# A helical minibinder against a DUF488 family protein

This site on a DUF488 family protein from Exercitatus varius posed a problem in mixed chemistry. Leucines and a phenylalanine lay on helices among several acidic side chains and an arginine. A binder had to cover the nonpolar surface without stranding the neighbouring charges, which are costly to shield from water unless they find a partner. All structures and effects on binding here were computed by structure prediction, and none was measured.

Target sequence: MFKVQRIYDFNPTEQDCAVFVDRLYPRGVTKEKFARCRWLKEVCPSSELRKFYHENPQTNYPEFVRLYRLELGNDPQQQGLAMLKQLEKSRSQVTLLTAVKDVEHSHIPVLLQTLADFTE

Starting binder, 77 residues: QNFFAMDEETFEEAEELFSNYRYEEFEDLLKAYLKLLRKAGGNPKLRRRATKLFRKMLKDYREMKRLMREYKRKKQQ

This is the structural model for those sequences.
Amino acid sequence: MFKVQRIYDFNPTEQDCAVFVDRLYPRGVTKEKFARCRWLKEVCPSSELRKFYHENPQTNYPEFVRLYRLELGNDPQQQGLAMLKQLEKSRSQVTLLTAVKDVEHSHIPVLLQTLADFTE
Amino acid sequence: QNFFAMDEETFEEAEELFSNYRYEEFEDLLKAYLKLLRKAGGNPKLRRRATKLFRKMLKDYREMKRLMREYKRKKQQ
């Protein structure tokens, strides 16, 4: 099962498998803390799509969601999704870490729905 | 350089350039689509045209990538 948590609330001593799923290094997180999780950029929105969203987040979010779903259909992204599903099978819980404040208006809901629908 | 001439590209001109170019990298395809979408602005008819064209171009891009993978795999045999 997947759980979402902000990396700033992440406790490195937990037994959970943790995967950071933002494209950019999280501001203010030490190298030692960040070393306690895996960084999986393949499932993150592309740099071009991130730039588009941030130009006008309120206006661009619906199109960002649609385009991110399409990006996740490409081969490199499919390989990253398969890795997350394999971790889910081998672990009781996989924690998806993000630096995003407004999780509900981010890439995270799209990633979660895509993982839920993912067929190997 | 003519500053106003650089701002005169229309949706239809961008649409034609987008449709006629063969994209080998996804990020270039996406960048070109987003340029077209920005030119559509808030016009829902133009946005639907841009989205429809992007889906067609994306389908062609993915088929090309699939064929390239298949070719490379056969050469390694």

The binder met the target through helices 2 and 3. Its F26, L30, Y33, L34, L37, F54 and L58 supplied most of the nonpolar contact, while R38 and R69 formed salt bridges with target E55 and D75. Each trial altered the working design, meaning the best binder so far, and was compared with it.

## Contacts along target L67 and L70

In trial 1, introducing L to R at position 30 and R to N at position 62 sharply lowered predicted affinity. L30 had rested against target L49 and L67, and R62 had hydrogen-bonded to target N74 and the backbone of L70. The variant could not be placed reliably. A charge among leucines was a plausible cause, although the shorter asparagine may also have contributed.

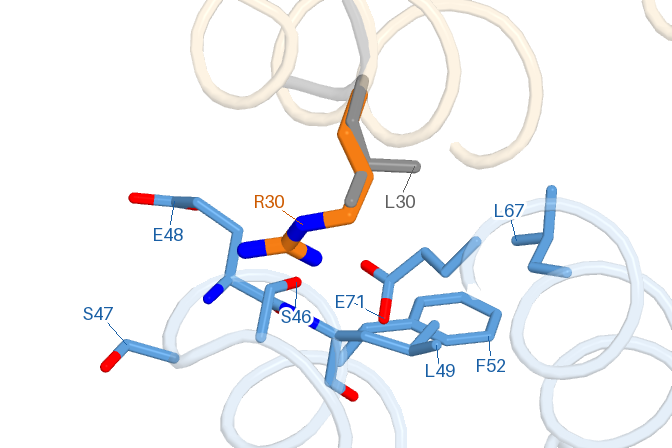
L to R at position 30, overlaid on the earlier pose near target L49 and L67, with the old side chain gray, the new one orange and target residues blue. In every panel, a dashed line is a polar contact in that particular model; the discussion ignores those that don't recur across predictions.

Following R to Y at position 47 and L to K at position 58 in trial 2, the binder was predicted to bind much more weakly. R47 had no stable partner, whereas L58 had covered target L70. No dependable complex emerged, possibly because a charged lysine made a poor cover for that leucine.

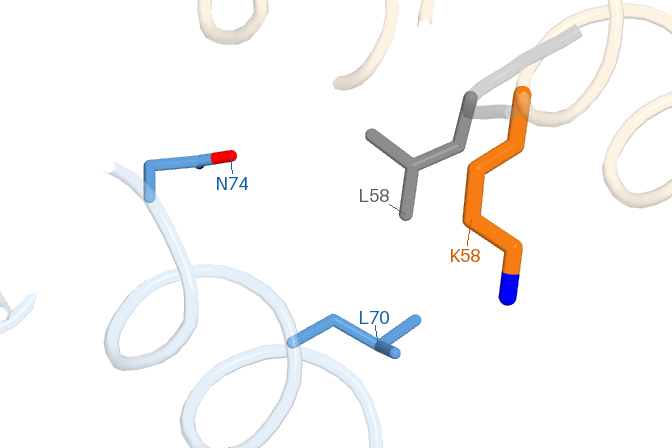
L to K at position 58, with target L70 and N74.

Trial 3 changed F to H at position 26, F to T at position 54 and R to K at position 69, and computed affinity was greatly reduced. F26 had lain against target E71 and N74, F54 against L67 and L70, and R69 had paired with D75. The binding mode became uncertain. Lysine kept the charge, so the lost phenylalanine surface seemed the likelier cause.

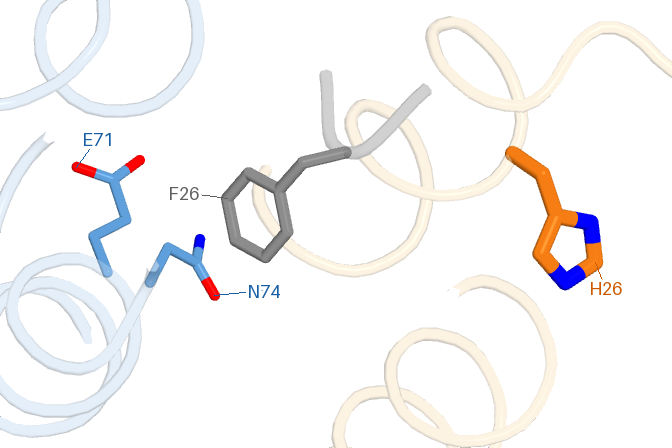
F to H at position 26, overlaid on the earlier pose beside target E71 and N74.

## Helix 2 and the surface around target F52

Versus the working design, the trial 4 variant, with L to I at position 30 and L to F at position 34, was predicted to be a far weaker binder. L34 had touched target F52, beside the L30 contacts. Both replacements were hydrophobic, yet no convincing pose remained, suggesting that shape mattered: isoleucine branches close to the backbone, and phenylalanine is bulkier than leucine.

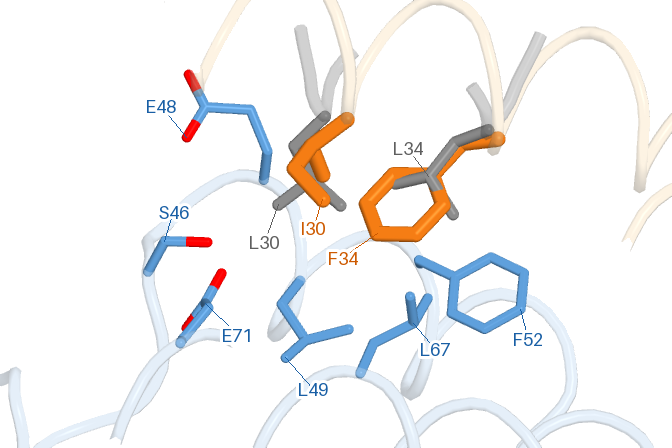
L to I at position 30 and L to F at position 34, near target L49, F52 and L67.

In trial 5, introducing E to Q at position 27, L to W at position 30 and L to K at position 34 cut modelled affinity severely. E27 had only grazed target S46, S47 and E48. The model could not settle on a complex, perhaps because tryptophan crowded target L49 and L67 or lysine brought charge against F52.

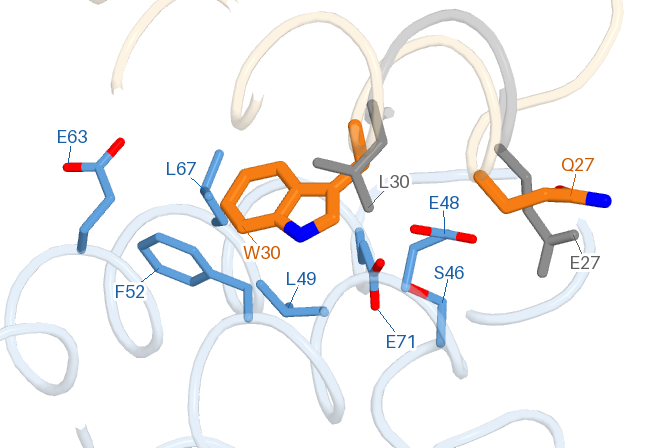
E to Q at position 27 and L to W at position 30, overlaid on the earlier pose near target S46, E48, L49 and L67.

Following K to E at position 31 and L to A at position 37 in trial 6, predicted binding was much weaker. K31 had lain along target E48, and L37 against target F52 and E63. The new arrangement was unresolved, but glutamate could have repelled E48, and alanine could have left a gap.

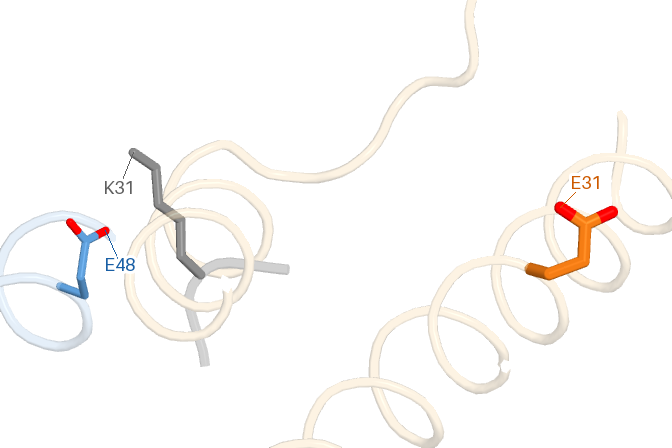
K to E at position 31, overlaid on the earlier pose beside target E48.

Trial 7 changed F to A at position 26 and L to F at position 37, and expected affinity fell steeply. One change removed the ring beside target E71 and N74, while the other added a ring beside F52 and E63. Either the gap or the extra bulk might explain why no reliable pose was found.

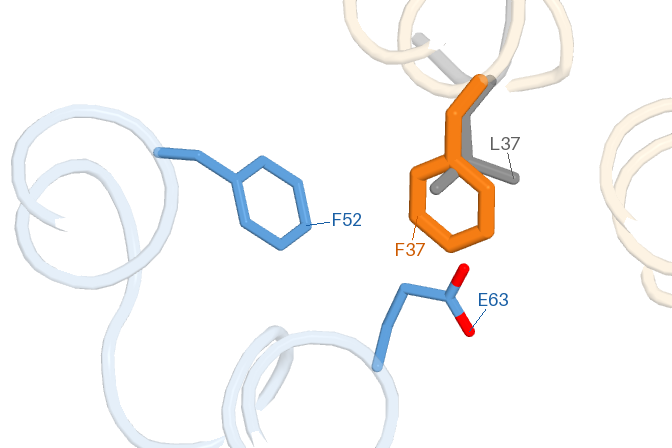
L to F at position 37, with target F52 and E63.

Against the working design, trial 8's variant, with L to F at position 34 and F to M at position 54, was computed to bind far more weakly. Its placement was again uncertain. Phenylalanine at 34 recurred from trial 4, hinting at crowding against target F52, though flexible methionine may also have covered L67 and L70 less well than F54.

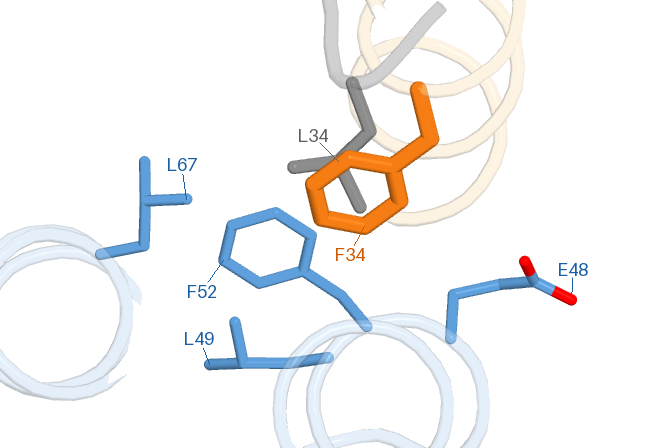
L to F at position 34, with target E48, L49, F52 and L67.

In trial 9, introducing E to R at position 27 and L to Y at position 30 lowered predicted affinity. R27 found no lasting partner. Y30 kept target L67 and hydrogen-bonded to E71, but gave up L49, and the binder shifted. New contacts appeared, including binder R47 with target N60, while F26 lost target E71 and N74 and F54 lost L67. The gains apparently did not repay the disturbed packing.

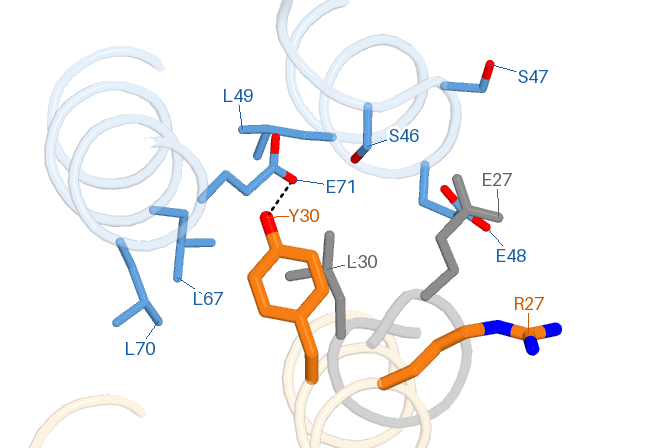
E to R at position 27 and L to Y at position 30, near target E48, L49, L67 and E71.

## The binder's aromatic contacts and their neighbours

Following F to I at position 26, Y to H at position 33 and F to Q at position 54 in trial 10, modelled binding was much weaker. Y33 had hydrogen-bonded to target E63 and R66 and leaned on L67. With both phenylalanine rings also gone and no trustworthy pose, the effect of histidine could not be separated out.

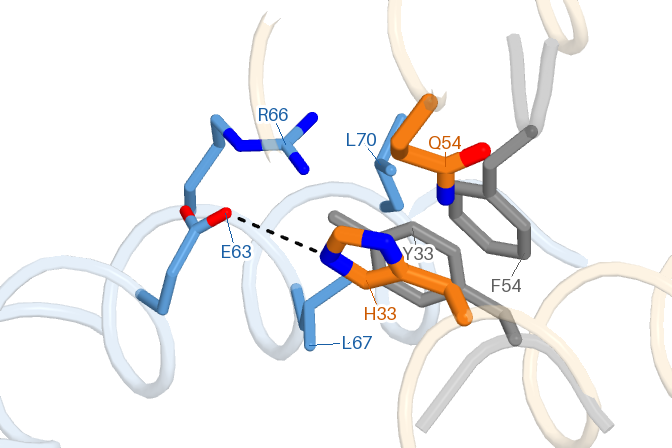
Y to H at position 33 and F to Q at position 54, with target E63, R66, L67 and L70.

Trial 11 changed F to R at position 26, L to S at position 37 and R to N at position 69, and predicted affinity dropped heavily. No clear binding mode survived. Arginine might have suited target E71, but the changes together removed nonpolar surface there and at F52, along with the charge that had paired with D75.

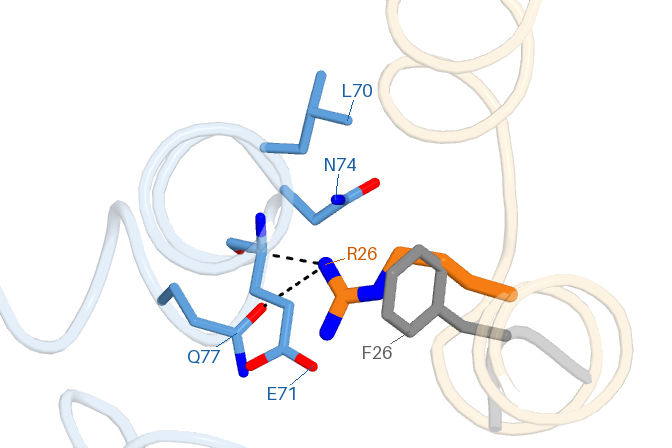
F to R at position 26, with target L70, E71, N74 and Q77.

Versus the working design, the trial 12 variant, with L to R at position 30 and R to K at position 47, was expected to bind far more weakly. It too lacked a reliable pose. The change at 47 was conservative and disturbed no stable contact, so, as in trial 1, suspicion fell on arginine facing target L49 and L67. The starting binder remained the working design.

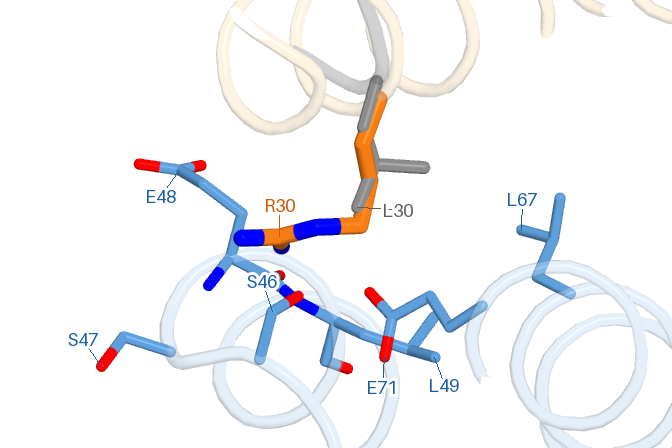
L to R at position 30, overlaid on the earlier pose near target L49, L67 and E71.

## The margins of helix 2

In trial 13, introducing E to G at position 25 and K to L at position 39 raised predicted affinity, and both changes were carried forward. Neither the loop position 25 nor position 39 in helix 2 held a steady contact before or after. Elsewhere, Y33 gained packing with target E63 and L34 with E48, while R62 lost target G73 and N74. The contacts did not explain how the changes helped.

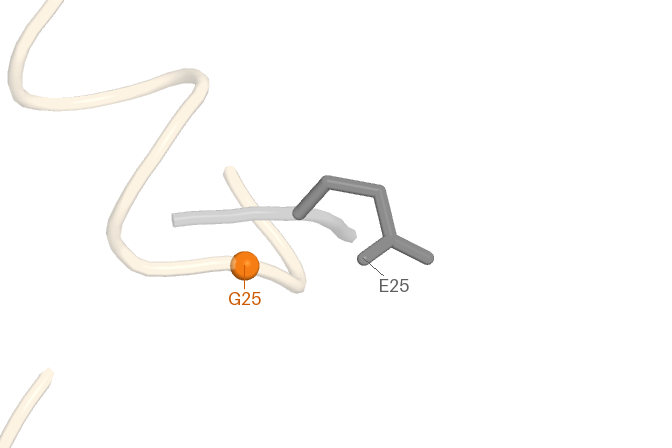
E to G at position 25, with no target residue close enough to draw.

## The face around target E63 and R66

Following K to R at position 35, T to Q at position 51 and R to D at position 55 in trial 14, the binder was predicted to bind more strongly. Position 35 stayed clear of the target. T51 had by then only brushed target R66, whereas the longer Q51 lay against E63 and hydrogen-bonded to it. R55 had put a positive charge near target R66, and D55 formed a salt bridge with it. Either new interaction could have helped, and all the changes were kept.

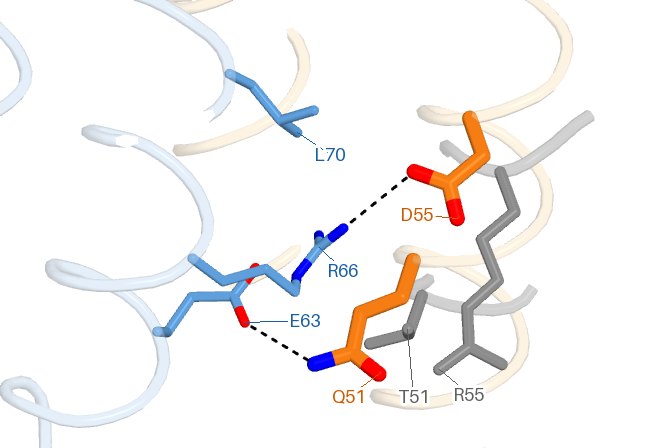
T to Q at position 51 and R to D at position 55, with target E63, R66 and L70.

Trial 15 changed K to L at position 31 and Y to F at position 33, and computed affinity was greatly reduced. L31 still touched target E48, but without a complementary charge. F33 kept its packing with target E63 and L67 but, lacking the hydroxyl, lost the hydrogen bonds to E63 and R66. Binder Q51 also lost its bond to E63. These polar losses probably outweighed a new contact between F26 and target L70.

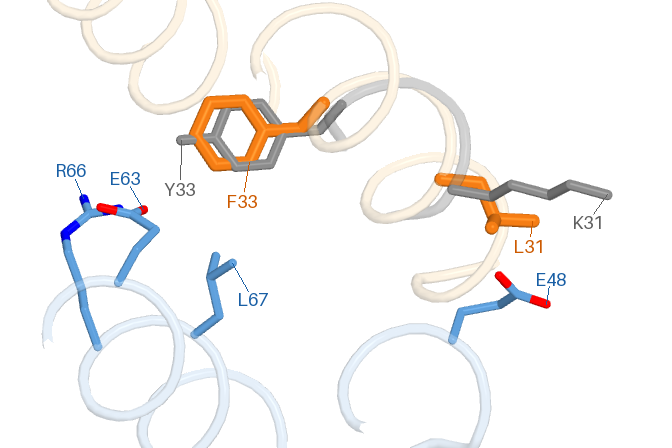
K to L at position 31 and Y to F at position 33, with target E48, E63, R66 and L67.

Relative to the working design, trial 16's variant, with L to E at position 17 and L to Y at position 58, was predicted to be the stronger binder, and replaced it. Position 17, in helix 1, had no steady target contact either way. Y58 covered target L70 as leucine had. Its broad ring may have fitted better, but the unchanged contacts left the cause open.

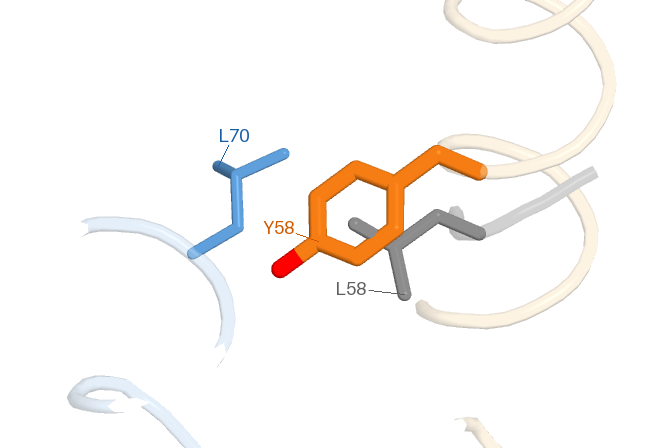
L to Y at position 58, with target L70.

In trial 17, introducing K to L at position 31 and L to K at position 37 sharply lowered modelled affinity. L31 again stayed against target E48, but K37 scarcely reached F52 and E63, where leucine had sat. The hydrogen bonds from Y33 to target R66 and from Q51 to E63 disappeared. Lost packing was a reasonable explanation, although leucine at 31, shared with trial 15, was also suspect.

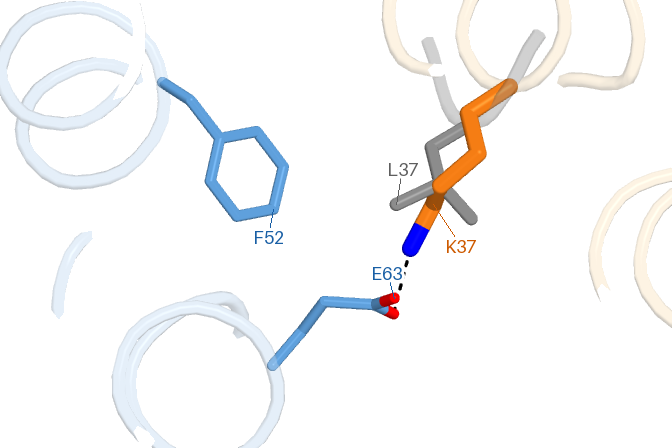
L to K at position 37, with target F52 and E63.

Following L to M at position 34 and D to E at position 55 in trial 18, predicted binding was weaker. M34 kept target F52 but lost E48. Binder E55 hardly met target R66, so the salt bridge vanished despite the conserved charge. L37 and Q51 also lost interactions with target E63. Side-chain length and shape seemed to matter even within a chemical class.

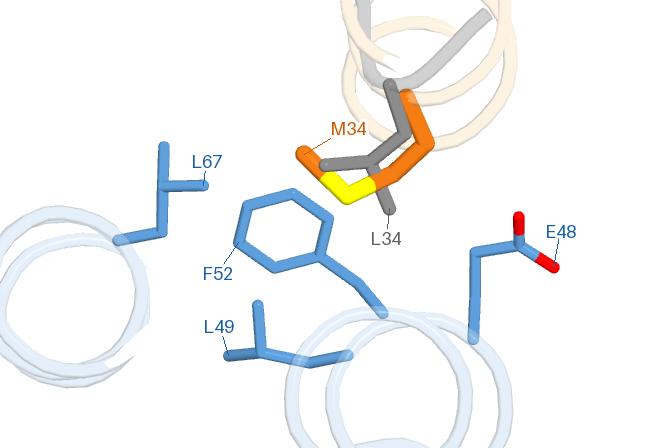
L to M at position 34, with target E48, L49, F52 and L67.

Trial 19 changed Y to K at position 21, Y to H at position 33 and L to A at position 53; predicted affinity improved, and the changes were kept. Positions 21 and 53 made no stable target contacts. H33 retained the hydrogen bond to target E63 and the contact with L67, but gave up the bond to R66, while binder R47 gained a hydrogen bond to target N60. No single change could be credited, but histidine's acceptance here suggested that the phenylalanine replacements had been the problem in trial 10.

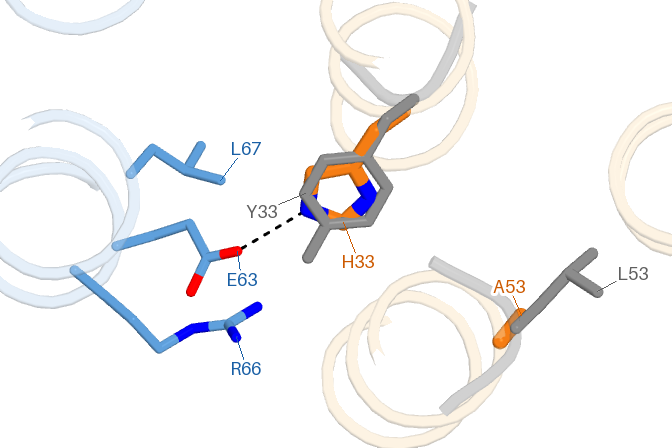
Y to H at position 33 and L to A at position 53, with target E63, R66 and L67.

## The interface as a whole

The best design came from trial 19 and combined the changes of trials 13, 14, 16 and 19. Its interface was modelled with confidence, and it was predicted to bind far better than the starting binder.

Final sequence: QNFFAMDEETFEEAEEEFSNKRYEGFEDLLKAHLRLLRLAGGNPKLRRRAQKAFDKMYKDYREMKRLMREYKRKKQQ

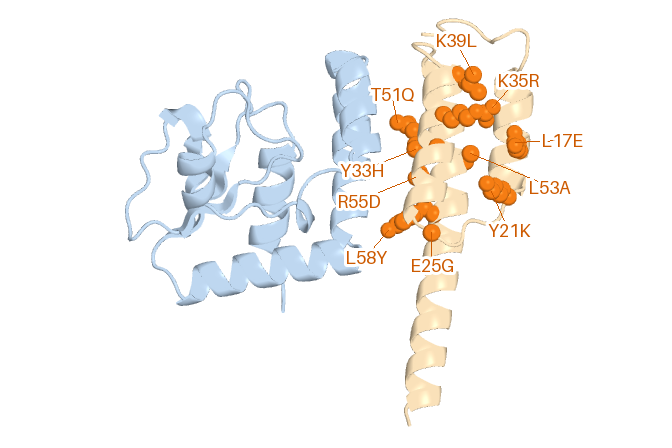
The final complex, with the target pale blue, the binder pale orange and side chains that differ from the start as orange spheres.

The predictions favored a closely fitted nonpolar centre: binder leucines at 30, 34 and 37 over target L49, F52 and L67, phenylalanines at 26 and 54 around L70, and tyrosine at 58 against that same leucine. Every variant that replaced F26, L30, L34, L37 or F54 fared worse, even with hydrophobic substitutes, although none of those changes was tested alone.

Around that centre, the predictions favored polar partners with the right reach. Target E63 was served by a hydrogen-bonding ring at binder position 33, histidine or tyrosine, and by glutamine at 51. Target R66 paired with aspartate at 55. Binder K31, R38 and R69 set positive charges by target E48, E55 and D75, and R47 bonded to N60. The computed results argued against charging or reshaping the nonpolar centre, removing the positive charge at 31 or the hydrogen-bond donor at 33, and placing arginine or the longer glutamate at 55 opposite target R66.